An arginine stands near the middle of a helical surface rich in positive charge, flanked by other arginines and lysines, with leucine, isoleucine, histidine and phenylalanine toward one end. This is the site on our target, a DUF2116 family Zn-ribbon domain-containing protein from Bacteroidota, and the binder is a nanobody. All structures and effects on binding described here come from computation, and none from laboratory measurement.

Target sequence: MSNERKCLECGDTLRGRADQKFCGVHCRSSYNNKRLSATNNTIRRINRILRKNQLILSHLNPKGKTTVSKTELNFQGFHFGYQTHVQTTRQGRVYHFIYDQGYSLVDADKVMLVHKQE

Starting nanobody: QVQLQESGGGLVQAGGSLRLSCAASGSDFIIIGNDWDRQAPGKQRELVATIFDDGRTDYADSVKGRFTISRDNAKNTVYLQMNSLKPEDTAVYYCNALVLYRGRRFRDYWGQGTQVTVSS

The predicted pose of the binder on its target:
Amino acid sequence: MSNERKCLECGDTLRGRADQKFCGVHCRSSYNNKRLSATNNTIRRINRILRKNQLILSHLNPKGKTTVSKTELNFQGFHFGYQTHVQTTRQGRVYHFIYDQGYSLVDADKVMLVHKQE
Amino acid sequence: QVQLQESGGGLVQAGGSLRLSCAASGSDFIIIGNDWDRQAPGKQRELVATIFDDGRTDYADSVKGRFTISRDNAKNTVYLQMNSLKPEDTAVYYCNALVLYRGRRFRDYWGQGTQVTVSS
């Protein structure tokens, strides 16, 4: 089997310079557009999960501070693996935020919900 | 307790149009938002369009300007108008509804999928 260099977009054999990756401008543009689209699709799918998490927390915490069970969050379909950022206090308490809605694991089955006003 | 029924798929020539429908049925729910996803053989599932409860919409770059998501709240039905179809739009299209059931529980529901085939 020969070790042929191929266009990254169309797969045609490249016969030009060793650093050439595409057979032409159209293939380069198409390849780059597809890469951006795949990244943006991933972002959109993750944002769908983050938005659901934010809605769940907002619904359970209309007053801005409350405690719920971890079982109740699981019942709502909350995705603990998806968050926007984390803040840790000086005392070591970890707050997980989905945008303006946060939670902290108080003990094995208690979760404190907080609302961070912007 | 919510069921989604998709319709409107089929075979169409490139440059043509199709309108997909997704009707939600059941009781004691409010639709918070809807999505349309698609998946072609050997490709990753792609989120192509979203409509939120306040009517805002968002689209994948690959379909912007060609596809329009809309919703008829009286019928609990979401639509995807697909214009200027290309062979690369060939995929199974899935609808989603995020609902708030009985004012207490969020649930995602997905349709079974409908095939769209665009021939050149």

Residues are numbered sequentially along each chain, without an antibody numbering scheme. Every substitution is in the binder, and each round is compared with the working design, the best one so far.

## Round 1: I32L

I32, in CDR1, only grazes target L55. What does I32L do?

Prediction: The variant ranks better and becomes the working design. L32 has no lasting contact with the target, so the contacts do not explain the gain. Leucine may simply suit the loop's shape.

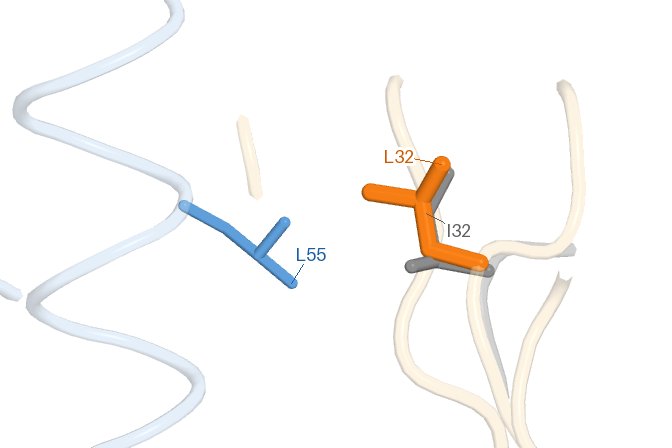
I32L near target L55, with the old side chain in gray, the new one in orange and the target's residues in blue. Each close-up shows one of several predicted models, with close polar atoms joined by dashes; the text counts only contacts that most of the models share.

## Round 2: D35P/D58I

D35 in CDR1 forms a salt bridge with target R48, and D58 in CDR2 forms one with target R44. How does D35P/D58I fare?

Prediction: It ranks far worse, and the model cannot place the binder reliably. Losing negative charges that face arginines is a plausible cause, though the substitutions cannot be judged separately here.

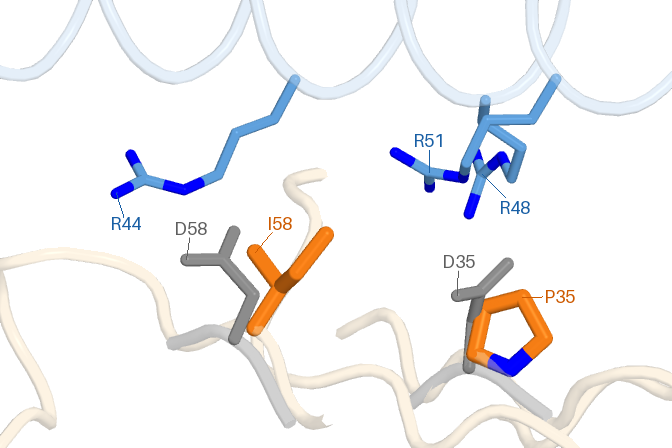
D35P/D58I laid onto the earlier design's pose, with target R44, R48 and R51.

## Round 3: D35P

What happens with D35P alone, at the position that pairs with target R48?

Prediction: This also ranks far worse. P35 touches R48 without a salt bridge, and binder L47 loses contact with target R45. Proline lacks the charge and constrains the backbone, and either could be responsible. The effect of D58I remains unknown.

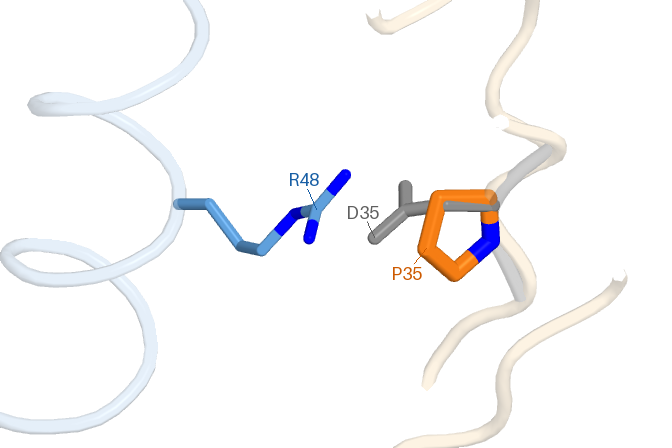
D35P beside target R48.

## Round 4: D58E/L100I

D58 pairs with target R44, while L100 in CDR3 rests against target H59. Both replacements in D58E/L100I keep the chemical class, so how does the pair rank?

Prediction: The design ranks worse. I100 still meets H59, but E58 makes no consistent contact. Target R44 also loses its bonds to binder Y59 and D61, gaining one to the L47 backbone. Glutamate may be too long here, although isoleucine could share the blame.

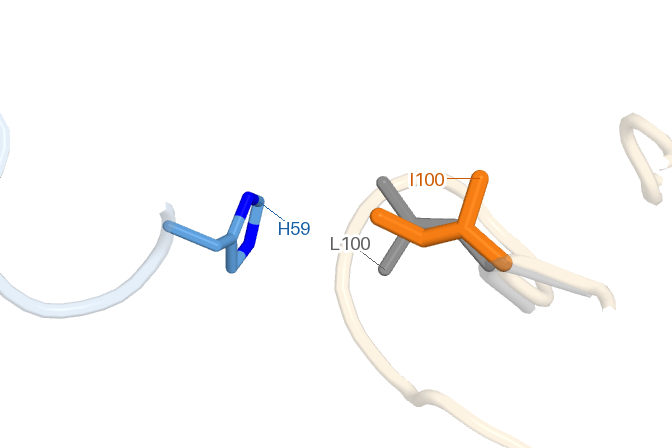
L100I beside target H59.

## Round 5: D35E/F52Y

D35 bridges to target R48, and F52 in CDR2 lies against target R51. D35E/F52Y lengthens the acid and adds a hydroxyl to the ring. What follows?

Prediction: The pair ranks far worse. E35 keeps the salt bridge and Y52 still touches R51, but binder D58 loses its bridge to target R44. These modest changes do not clearly account for so large a drop.

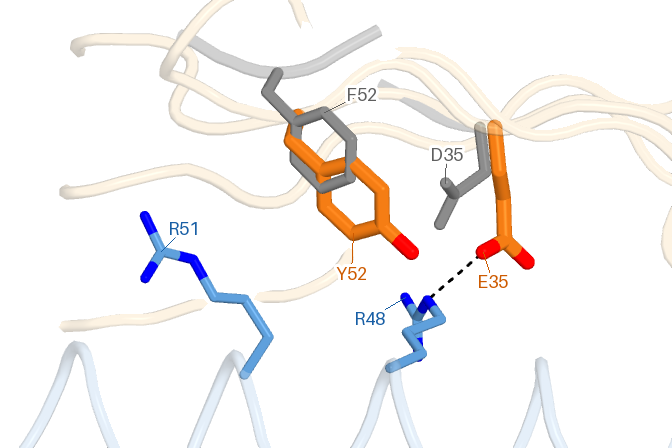
D35E/F52Y with target R48 and R51.

## Round 6: L98Q/L100T

In CDR3, L98 leans on target K52 and L100 on target H59. What is the effect of making both polar with L98Q/L100T?

Prediction: The variant ranks far worse, with no dependable bound arrangement. The leucines probably supply useful nonpolar surface against the lysine's carbon chain and the histidine ring, but their separate shares are unknown.

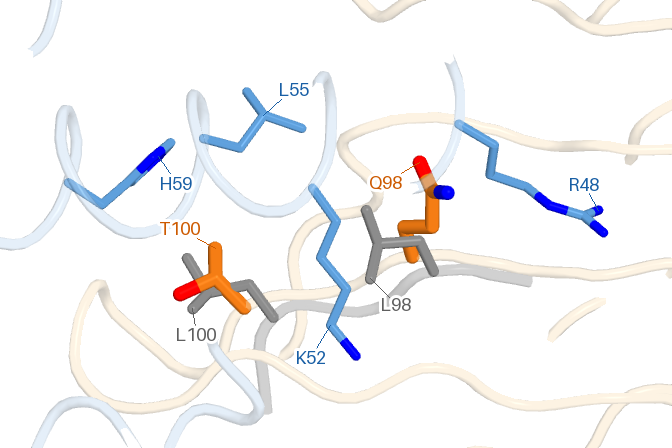
L98Q/L100T with target R48, K52, L55 and H59.

## Round 7: D54R/R105Y

D54 in CDR2 has no regular partner on the target, and R105 in CDR3 lies against target F75. Where does D54R/R105Y land?

Prediction: It ranks better, and both substitutions enter the working design. R54 makes no persistent contact, while Y105 keeps the contact with F75. Target R44 gains a hydrogen bond to the binder's L47 backbone and loses its bonds to Y59 and D61. An aromatic ring may suit F75 better than arginine does, though neither substitution is tested alone.

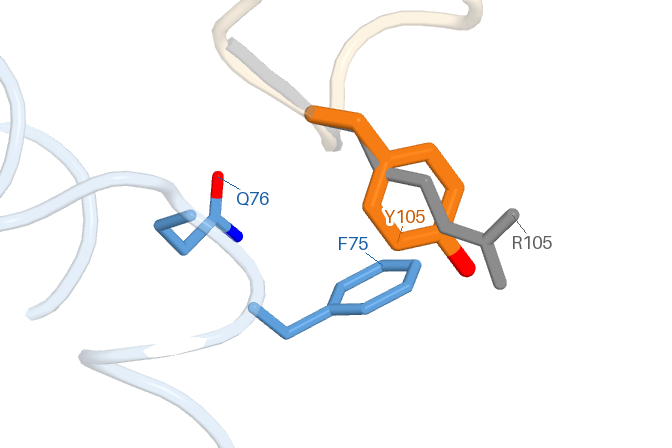
R105Y with target F75 and Q76.

## Round 8: R107W

R107 in CDR3 touches target F75 and hydrogen-bonds to its backbone. How does R107W compare?

Prediction: Tryptophan ranks worse. It preserves both interactions with F75, but binder L100 loses touch with target H59. The bulky ring may displace the loop.

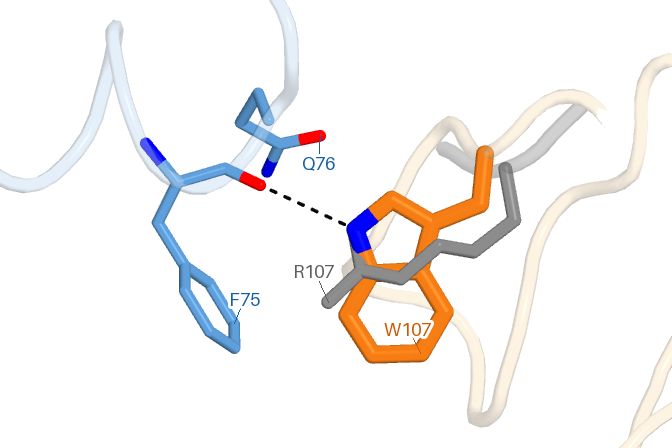
R107W with target F75 and Q76.

## Round 9: G33I/F52W

G33 in CDR1 has no side chain and no stable target contact, while F52 touches target R51. What comes of enlarging both with G33I/F52W?

Prediction: The result ranks better and is the new working design. I33 lies against target R48 and R51, and W52 spans N47, R48 and R51. Binder D53 now touches target L55 and binder N96 hydrogen-bonds to R48, while binder R54 comes near the like-charged R51. Binder D37 gives up its bridge to R48, and binder R45 and E46 leave target N41.

Arginine offers a carbon chain and a flat face as well as a charge. Covering these surfaces probably outweighs the losses, with the credit going to the pair.

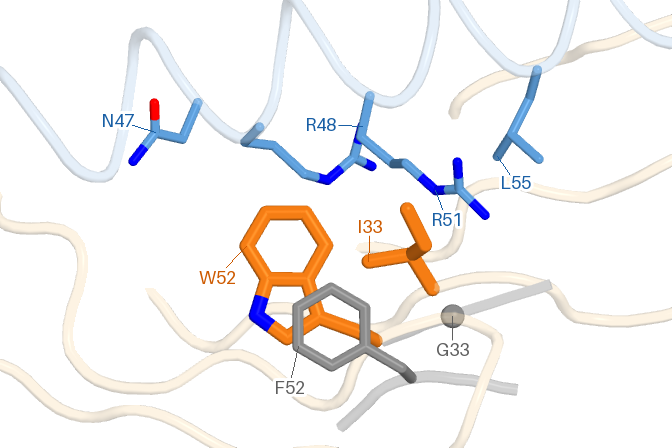
G33I/F52W with target N47, R48, R51 and L55.

## Round 10: Y101L

Y101 sits in CDR3 without engaging the target. Does Y101L matter?

Prediction: The ranking is essentially unchanged, and the working design keeps Y101. L101 also stays clear of the target, which likely explains the tolerance.

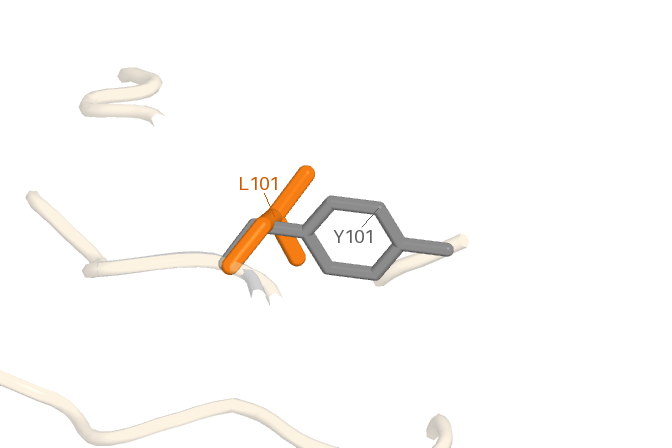
Y101L, with no target residue close enough to be drawn.

## Round 11: D108E

In the working design, D108 of CDR3 forms salt bridges with target R48 and K52. What does the longer acid of D108E change?

Prediction: It ranks about the same and is not adopted. E108 retains the bridge to R48 and touches K52 without one. Keeping a negative charge near R48 may be enough.

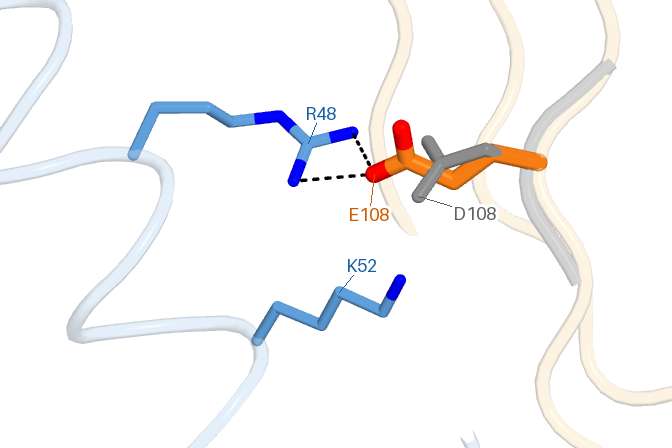
D108E with target R48 and K52.

## Round 12: I33S/L100R

I33 covers target R48 and R51, and L100 meets target H59. How does I33S/L100R perform?

Prediction: This variant ranks worse. R100 touches H59 and adds a hydrogen bond to it, but S33 falls out of contact and binder W52 leaves target N47 and R48. Binder D37 switches from target R45 back to R48, and the earlier contacts with target N41 return. Serine may be too small to sustain the newer fit, though R100 could contribute.

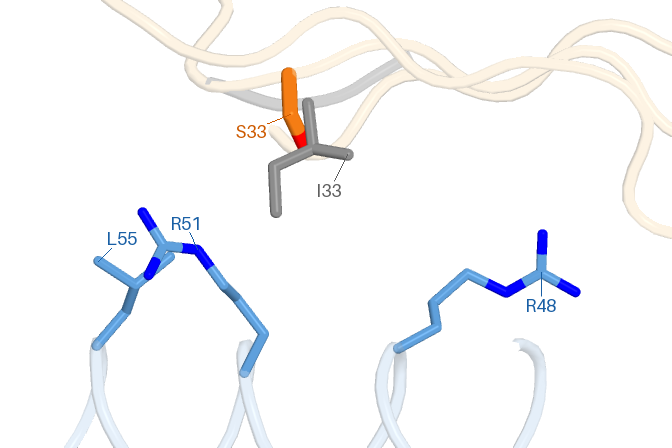
I33S with target R48, R51 and L55.

## Round 13: D35E

D35 still pairs with target R48. What does D35E do by itself?

Prediction: The variant ranks about level, so D35 stays. E35 holds the salt bridge, binder D58 loses its bridge to target R44, and binder D61 gains a hydrogen bond to target S37. Either acid seems acceptable here. That casts suspicion on F52Y in round 5, although the surrounding residues have since changed.

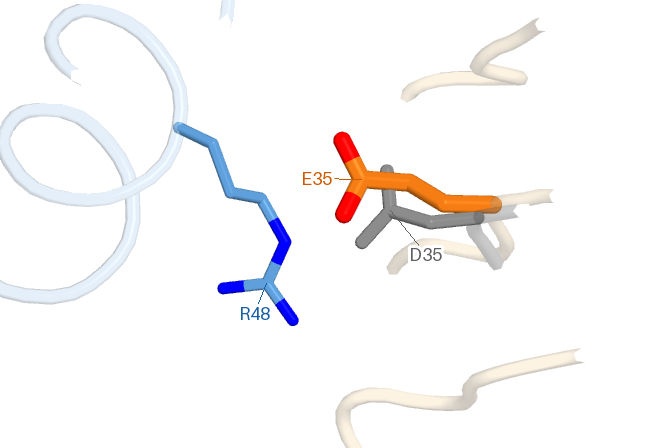
D35E beside target R48.

## Round 14: I33Q/L100T

I33 lies against target R48 and R51, and L100 against target H59. What is the outcome of I33Q/L100T?

Prediction: The design ranks far worse. Q33 only brushes the arginines, and T100 loses H59. Binder W52 again leaves target N47 and R48, and binder D53 loses a salt bridge with R51. Polar replacements probably weaken nonpolar contact in both regions at once.

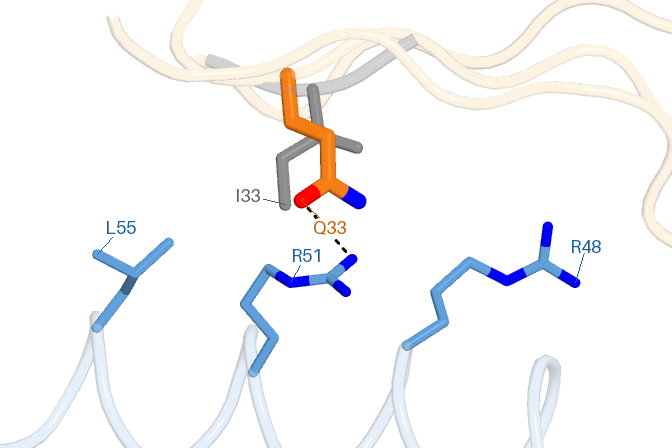
I33Q with target R48, R51 and L55.

## Round 15: D108F

D108 sits between the positive charges of target R48 and K52. How does the aromatic D108F rank?

Prediction: Far worse than the working design. F108 touches K52 but can form no salt bridge. Binder I33 slips from target R48 toward L55, and binder R107 loses its hydrogen bond to target F75. Since glutamate is tolerated, the missing charge is a likely cause, perhaps compounded by the ring's bulk.

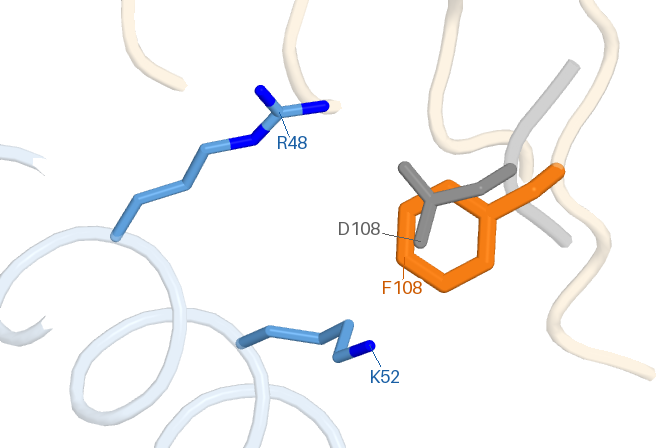
D108F with target R48 and K52.

## Round 16: L100R/R107L

L100 contacts target H59, and R107 hydrogen-bonds to the backbone of target F75. What results from exchanging their residue types with L100R/R107L?

Prediction: The exchange ranks far worse. R100 hydrogen-bonds to H59, but L107 no longer engages the target. Binder G103 loses its backbone bond to H59, and binder D53 leaves target L55. Leucine's side chain cannot donate a hydrogen bond, which may loosen CDR3, but R100 could also be costly.

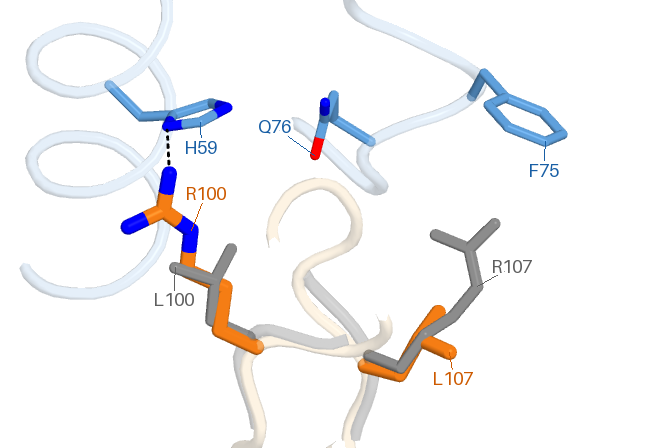
L100R/R107L with target H59, F75 and Q76.

## Round 17: R54W/D108Q

R54 lies near the like-charged target R51, while D108 bridges to target R48 and K52. R54W/D108Q removes both binder charges. What is the balance?

Prediction: On balance it ranks worse. W54 finds no lasting partner, Q108 only skims R48 and K52, and binder I33 leaves R48. Binder D35 gains a bridge to R51, and D37 returns to R48. Losing the acid at 108 probably outweighs any relief from repulsion, consistent with round 15.

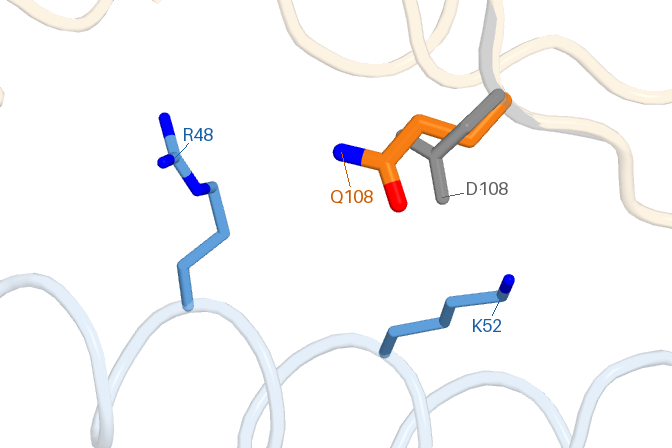
D108Q with target R48 and K52.

## Round 18: D53L/F106Y

D53 in CDR2 bridges to target R51 and touches target L55. F106 in CDR3 nestles against target L55, I56 and H59, and its backbone hydrogen-bonds to target Q76. How does D53L/F106Y fare?

Prediction: It ranks far worse. Y106 keeps the contacts of F106, whereas L53 drops out of the interface and binder I33 leaves target R48. The lost salt bridge is a plausible cause, although a hydroxyl in the largely nonpolar patch could also hurt.

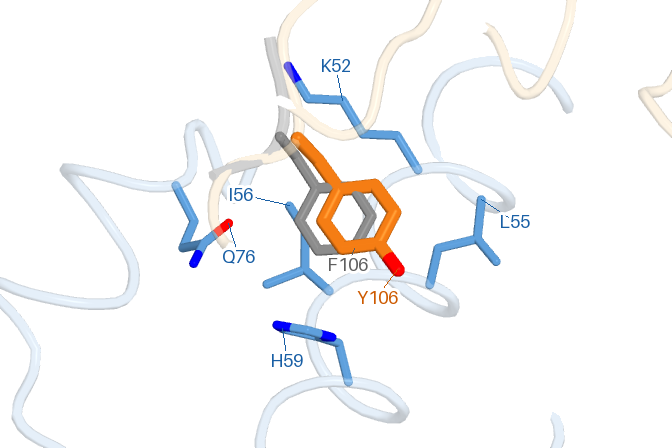
F106Y with target K52, L55, I56, H59 and Q76.

## What this target wants from a binder

The best design overall comes from round 9 and carries I32L/G33I/F52W/D54R/R105Y. It ranks far better than the starting nanobody, and its interface is predicted with confidence.

Final nanobody: QVQLQESGGGLVQAGGSLRLSCAASGSDFIILINDWDRQAPGKQRELVATIWDRGRTDYADSVKGRFTISRDNAKNTVYLQMNSLKPEDTAVYYCNALVLYRGRYFRDYWGQGTQVTVSS

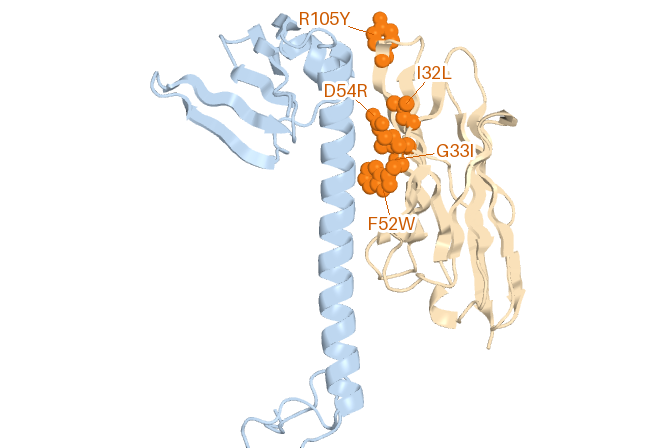
The whole final complex, with the target in pale blue, the binder in pale orange and the side chains that differ from the start as orange spheres.

The predictions favor acidic side chains facing the target's positive charges. The clearest cases are binder positions 35 and 108 around target R48, where either aspartate or glutamate serves in the final design. Binder D53, D58 and D37 pair with target R51, R44 and R45 respectively, though their individual worth is untested.

They also favor nonpolar cover over target R48 and R51, supplied by binder I33 and W52 together. In CDR3, the favored arrangement keeps L98 against target R48 and K52, L100 against H59, F106 against L55, I56 and H59, and Y105 and R107 at F75. Much of this evidence comes from paired substitutions. Away from direct contact, leucine is preferred to isoleucine at 32, and position 101 accepts tyrosine or leucine.

The predictions argue against proline at 35, phenylalanine at 108 and tryptophan at 107, each tested alone. Combinations that put polar residues at 33, 98 or 100, or remove a bridging acid, also rank worse and are best avoided.